The target was the terminase small subunit from Bacteroides, possibly a single domain of that protein.

Target sequence: MAKLSVKQENFCNYYLECGNASEAYRRAYSCSNMKDESINRKAVELLNNGNIATRVRELQEEQKKQI

The starting design was an 82-residue minibinder: SKKQIKMILNFLIDSRKVADSKDLRKVYKALEKVVKKNRGKSGHEVIALLRAEAERIAGDNPDIMIVLNATGDALEDMVNAQ

A model of the two together, with the target as the first chain:
Amino acid sequence: MAKLSVKQENFCNYYLECGNASEAYRRAYSCSNMKDESINRKAVELLNNGNIATRVRELQEEQKKQI
Amino acid sequence: SKKQIKMILNFLIDSRKVADSKDLRKVYKALEKVVKKNRGKSGHEVIALLRAEAERIAGDNPDIMIVLNATGDALEDMVNAQ
């Protein structure tokens, strides 16, 4: 399993928590002077990394087991 | 609008360029074709068509659908900000 950075791991957890990739990006990364359009693009770019999408799916599955 | 359609197309092209999966790049390429065939429609209409096409191609792949659902949401935010 590929190692995620701390910010990448935080992004995945925030995404699971709030359901919005752009908001998850804002919480996990510094977004000073970034336009909303740029944040949207960066958040989706992060998810286009297969390790990130897999991690989100893993966390979703783990959450279902605890409920 | 023509501006909204251009924004959607460029977003999909940029997403395909950074996608690290051959299957995901193939889906983005199919979505780009949908946009190009529907240039006369509203941004929201095109986004709805894109969501339907993504589900048709990759609906049984949960990792890809996570990415495509987030893409659809980001596109809606962009169109709504116009």

The site was mostly helical, comprising target residues Y15, G19 to S22, and exposed positions from E37 to Q60. The binder faced it with helix 1, the following loop, and helices 2 and 4. All structures and binding effects described here were computed rather than measured. Each mutant was made from, and compared with, the best design up to that point, termed the baseline. Below, target residues are labelled as such, and all others belong to the binder.

The first mutant combined S15Q in helix 1 with D77E in helix 4. S15 had only grazed target V44 and N48, and D77 had grazed target N20 and N40. According to the structural model, the pair increased binding, and this mutant became the baseline. Q15 hydrogen-bonded to target N48 and to the backbone of target R41 and E45, while resting on target V44. E77 hydrogen-bonded to target N20, and M78 settled against target E37 and N40, although V18 left target N48. Both longer side chains apparently reached partners that the originals could not, but their contributions could not be separated here.

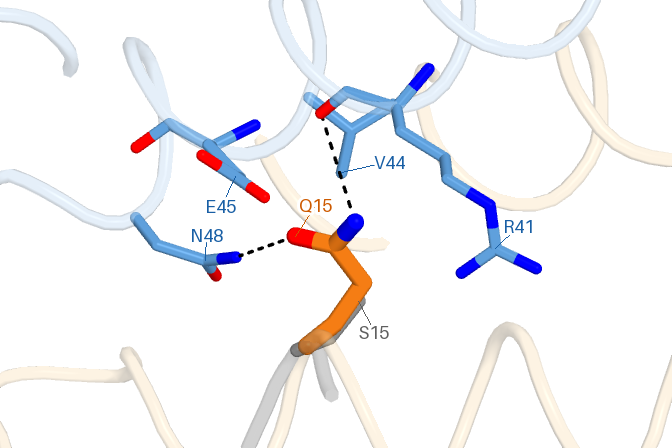
S15Q with target R41, V44, E45 and N48, showing the old side chain in gray, the new one in orange and target residues in blue. Here and below, any dashes link polar atoms that lie close in one sampled model; the text follows the consensus of the predictions, so the two can differ.

Q15L replaced the amide that bonded to target R41, E45 and N48 with a hydrophobic side chain. It made for a worse predicted binder. L15 still lay against target V44 but could not supply those hydrogen bonds, and F11, D20 and Y28 each lost some packing. Filling the space therefore seemed insufficient without a polar tip.

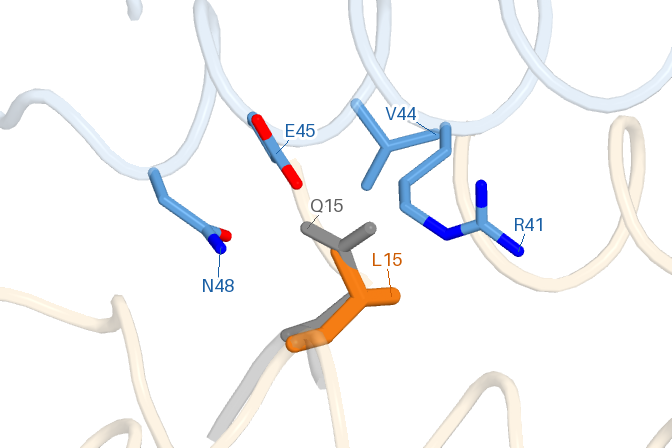
Q15L beside target R41, V44, E45 and N48.

E77N shortened and neutralized the side chain that hydrogen-bonded to target N20. The model suggested that affinity was lower than before. N77 bonded to target N40 instead, while F11 and M78 both lost contact with that residue. The shorter amide probably could not reach target N20, and its new partner did not appear to compensate.

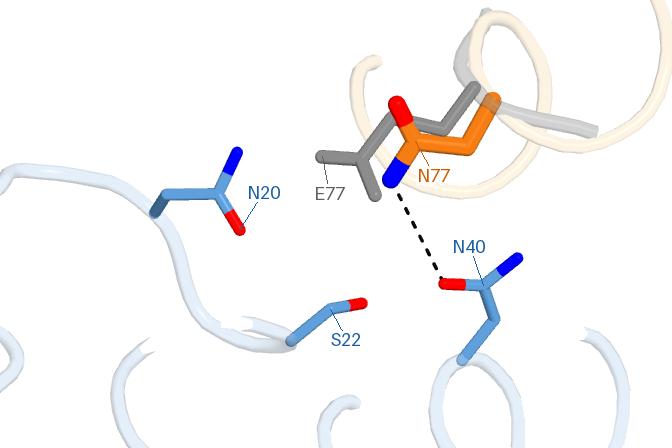
E77N with target N20, S22 and N40.

D14E and Q15S were introduced together in helix 1, where D14 formed a salt bridge with target R41 and Q15 bonded to target R41, E45 and N48. Predicted binding went down. E14 touched target R41 without the salt bridge, and S15 only skimmed target V44 and N48. V18 regained target N48, but F11 and M78 lost packing. Either loss of polar contact could have been responsible.

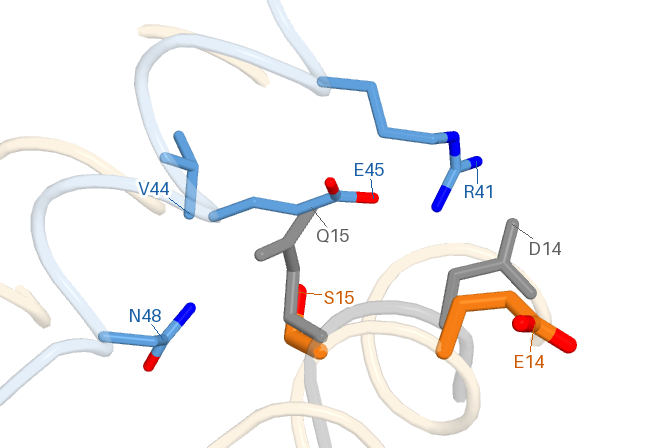
Q15S and D14E near target R41, V44, E45 and N48.

D20R reversed the charge of a loop residue that touched target N49 and hydrogen-bonded to the backbone of target G50. In the structural model, binding was essentially unaffected, and the baseline was retained. R20 stayed against target N49 and hydrogen-bonded to it in place of target G50. One polar contact seemingly stood in for another, with little preference for either charge.

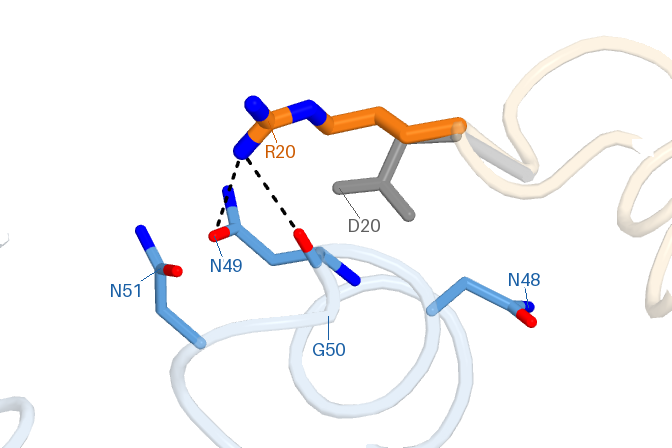
D20R alongside target N48, N49, G50 and N51.

Another mutant paired Q15S, at the glutamine bonded to target R41, E45 and N48, with A74V, at a helix 4 alanine that lightly brushed target N40 and V44. The result was a worse binder in the prediction. V74 sat more fully against both residues, and D14 and V18 gained packing, but S15 made none of the glutamine's hydrogen bonds and M78 left target E37. The added packing evidently did not offset these losses, although the effect of V74 alone remained unknown.

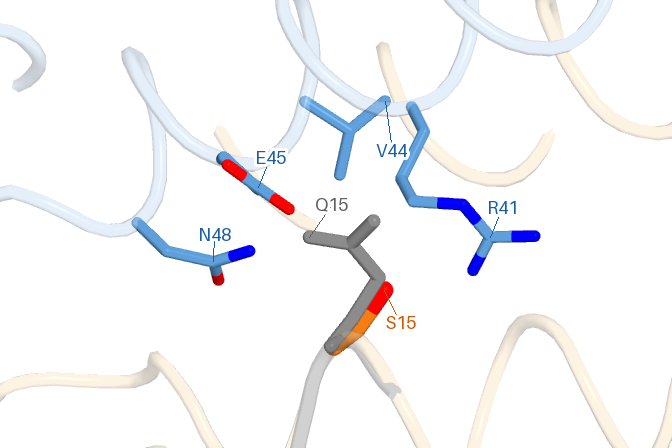
Q15S with target R41, V44, E45 and N48.

A70W and T71V changed adjacent residues in helix 4. A70 had made glancing contact with target Y15, A21, V44 and L47, and T71 with target V44. Modelled affinity was far lower than before. The binder could no longer be placed reliably on the target, so no new contacts could be assigned. Tryptophan may have overfilled the space around A70, but loss of the threonine hydroxyl could also have mattered.

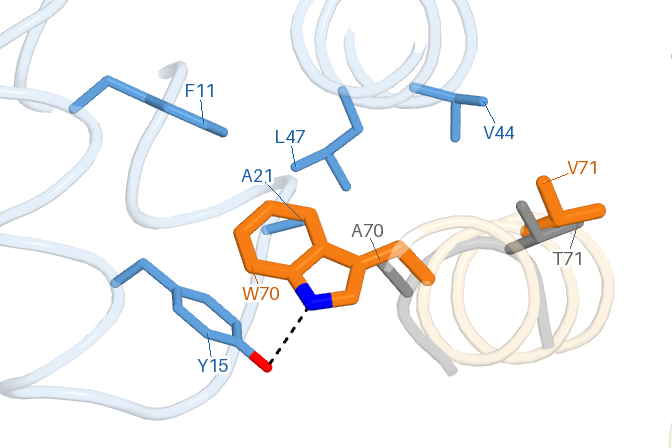
A70W and T71V with target F11, Y15, A21, V44 and L47.

F11M exchanged the helix 1 aromatic ring lying against target N40, R41 and V44 for a flexible hydrophobic chain. Predicted binding stayed about level, and the substitution was not kept. M11 retained target R41 and V44 but not N40, while Q15 gained packing against target E45. Nonpolar bulk appeared to suffice here without a ring.

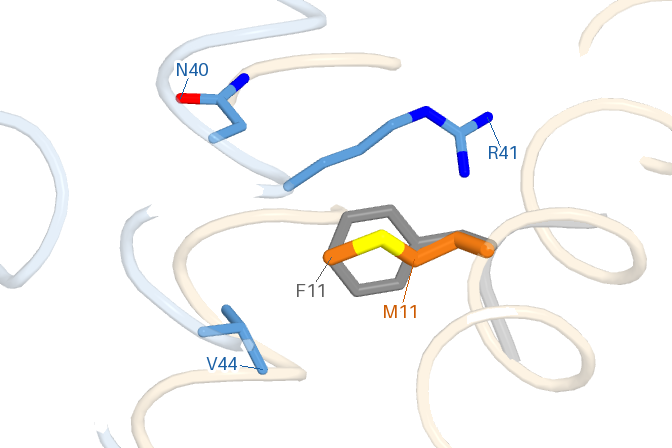
F11M against target N40, R41 and V44.

A70L, made alone, enlarged the alanine bordered by target Y15, A21, V44 and L47. According to the model, it sharply decreased binding. Again no dependable bound arrangement emerged. Together with the tryptophan mutant, this suggested that the slight contacts of A70 marked a close approach between the proteins, with little room for a larger side chain.

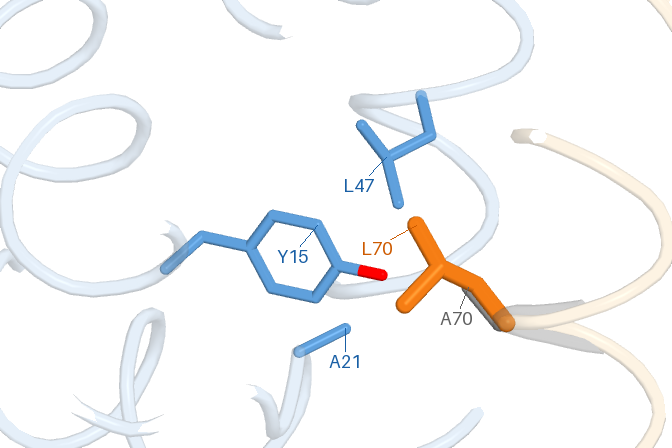
A70L laid onto the earlier design's pose, with target Y15, A21 and L47.

V67P placed proline in helix 4, where valine had rested on target L47 and N48. It yielded a better predicted binder and was carried into the baseline. P67 kept the same partners, while D63 lost its hydrogen bond to target T54 and its packing against target R57, retaining only the salt bridge. These contacts did not explain the gain. Proline usually disrupts helices, but this close to the helix start it may have favorably adjusted the backbone.

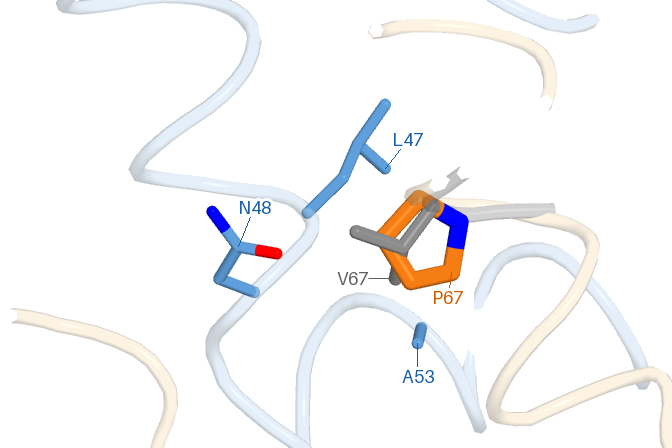
V67P with target L47, N48 and A53.

D63W put a large aromatic residue in place of the helix 4 aspartate that paired with target R57. The model indicated lower affinity than before. W63 lay against target T54, the salt bridge was gone, and D20 lost its backbone-to-backbone hydrogen bond with target N48. The ring may have been too bulky to make up for the ion pair without shifting the binder.

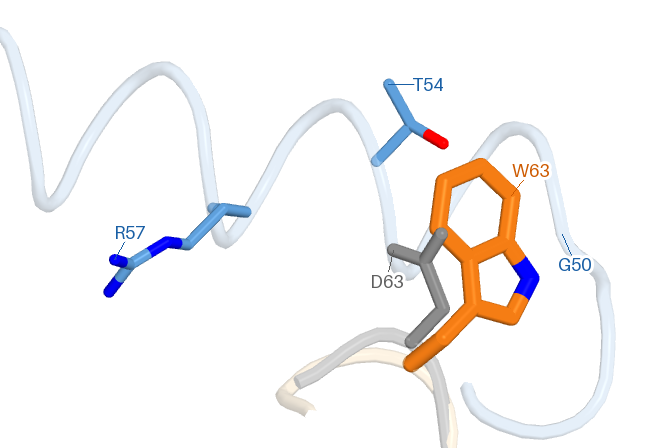
D63W near target G50, T54 and R57.

P62L altered the proline at the start of helix 4, which contacted target R57. Computed binding fell. L62 still touched target R57, and A74 gained packing against target N40, so the contacts offered no explanation. Proline often suits the first turn of a helix, and its rigidity may have been useful here.

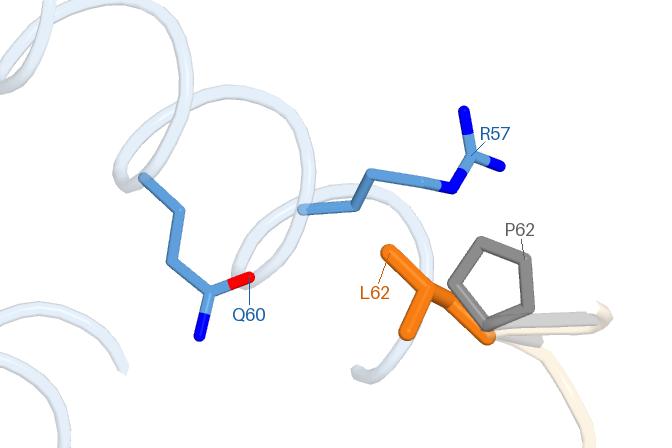
P62L beside target R57 and Q60.

V18I added a methyl group to the helix 1 valine resting against target E45. In the structural model, binding decreased markedly. I18 kept that contact and A74 gained one with target N40, but Q15 lost its hydrogen bond to the target E45 backbone, and the backbone bond between D20 and target N48 disappeared. Even this small addition probably pushed the helix end and loop away from their partners.

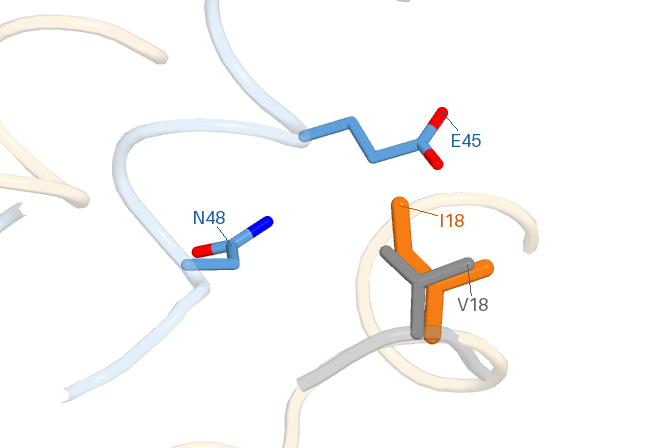
V18I with target E45 and N48.

Q15S was then made by itself, at the glutamine that bonded to target R41, E45 and N48 and lay over target V44. It produced a worse predicted binder. S15 made only marginal contact with target V44 and N48, and M78 lost target N40. This isolated the value of glutamine: serine was presumably too short to form its hydrogen bonds, whereas leucine had lacked the polar groups.

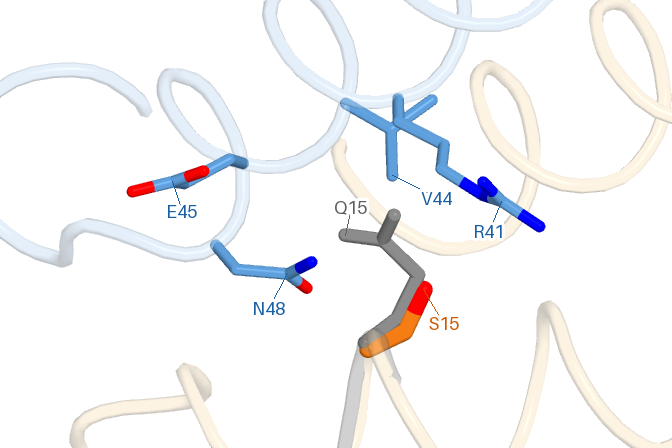
The single substitution Q15S with target R41, V44, E45 and N48.

D63V replaced the aspartate salt-bridged to target R57 with a small branched hydrophobic residue. The model put affinity higher than before, and the mutant became the baseline. V63 nestled against target A53 and R57, and I66 gained contact with target L47. A snug nonpolar fit, probably involving the aliphatic stem of the arginine, seemed worth more than an exposed ion pair and was achieved without the bulk of tryptophan.

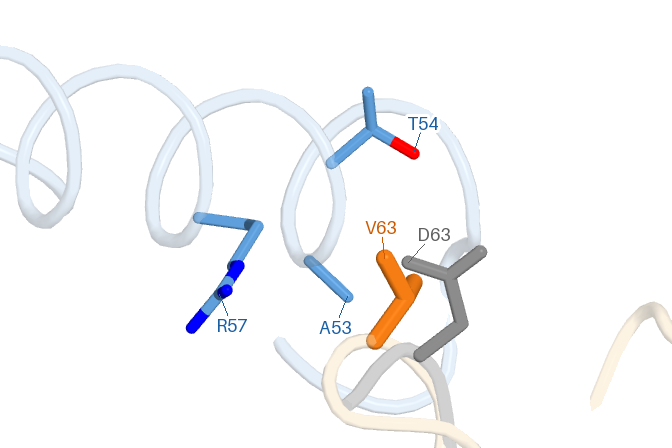
D63V among target A53, T54 and R57.

E77L substituted a nonpolar side chain for the glutamate hydrogen-bonded to target N20. Predicted binding declined. L77 merely brushed target N40, and the backbone bond from D20 to target N48 was lost. V63 moved from target A53 and R57 to target G50, while D60 formed a salt bridge with target R57. Taken with E77N, this suggested that a long polar side chain at position 77 helped hold the binder in register.

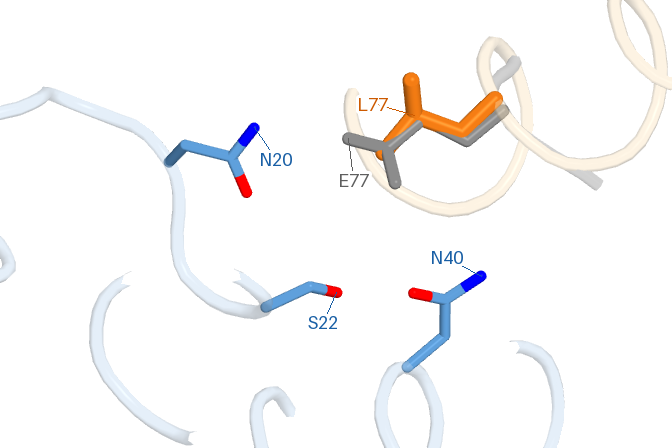
E77L near target N20, S22 and N40.

D14E was combined with P67V, changing the aspartate paired with target R41 and the proline seated on target L47 and N48. The pair made for a worse binder in the model. E14 kept the salt bridge this time, and V67 touched the same residues as proline, but I66 lost target L47. The result was consistent with the earlier preference for proline, although a cost from D14E could not be excluded.

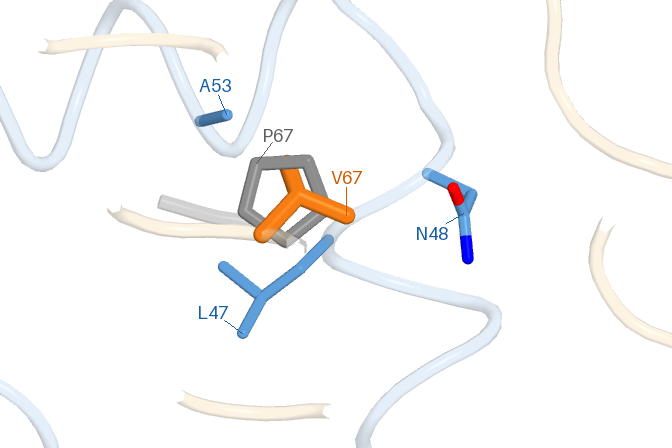
P67V with target L47, N48 and A53.

T71I made the helix 4 threonine that grazed target V44 larger and nonpolar. The model suggested much lower affinity than before. I71 did press against target V44, but V63 lost target A53 and R57, and D20 lost its backbone bond to target N48. The extra bulk probably acted as a wedge, gaining local contact at the expense of more distant ones.

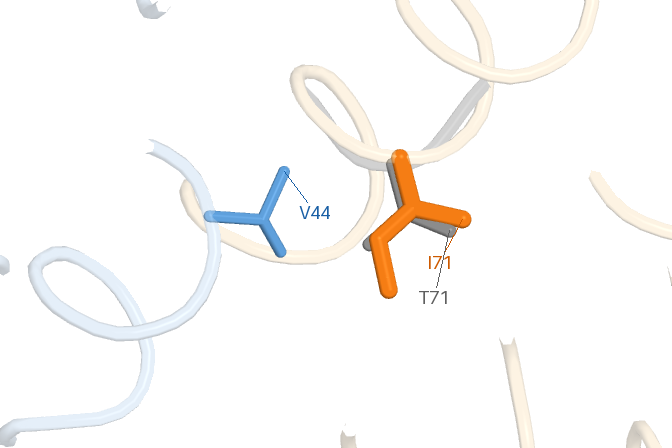
T71I beside target V44.

V63A trimmed the valine that fitted against target A53 and R57. Predicted binding dropped steeply. A63 had no persistent contact with the target, and the backbone bond between D20 and target N48 was again lost, although A74 gained packing against target N40. Alanine appeared too small, offering neither the packing of valine nor the charge of aspartate.

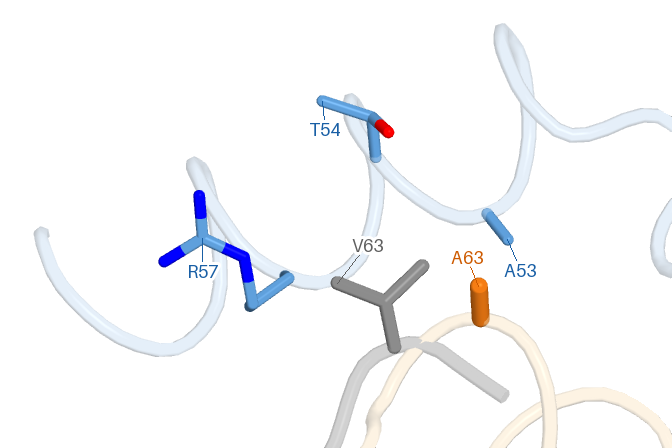
V63A with target A53, T54 and R57.

The best design overall carried S15Q, D63V, V67P and D77E. It was predicted to bind far better than the starting design, and its interface was modelled with confidence.

Final sequence: SKKQIKMILNFLIDQRKVADSKDLRKVYKALEKVVKKNRGKSGHEVIALLRAEAERIAGDNPVIMIPLNATGDALEEMVNAQ

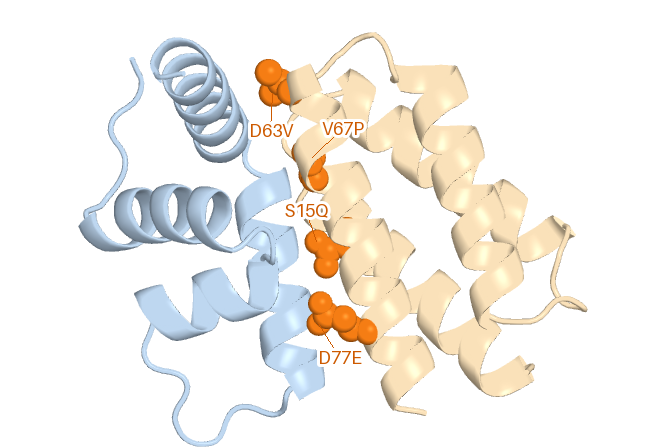
The whole final complex, with the target in pale blue, the binder in pale orange and side chains that differ from the start as orange spheres.

Overall, the predictions favored a binder that combined polar reach with closely sized packing. Glutamine at position 15 supplied hydrogen bonds to target R41, E45 and N48, and glutamate at 77 reached target N20; the shorter or nonpolar replacements tried fared worse at both positions. Target N48 was also engaged by A19, L24, Y28 and the D20 backbone, whose hydrogen bond disappeared in several mutants with weaker predicted binding. D14 paired with target R41, although it was never varied alone. In helix 4, the predictions favored valine at 63 against target A53 and R57 and prolines at 62 and 67, with I66 covering target L47, V56 and R57.

Position 11 accepted either phenylalanine or methionine, and position 20 either aspartate or arginine. The predictions argued most strongly against enlarging V18, A70 or T71 and against shrinking V63, while tryptophan at 63 was also unfavorable. Light contact with this target did not necessarily mean spare room, and the predictions favored keeping side chains small where helix 4 passed target V44 and L47.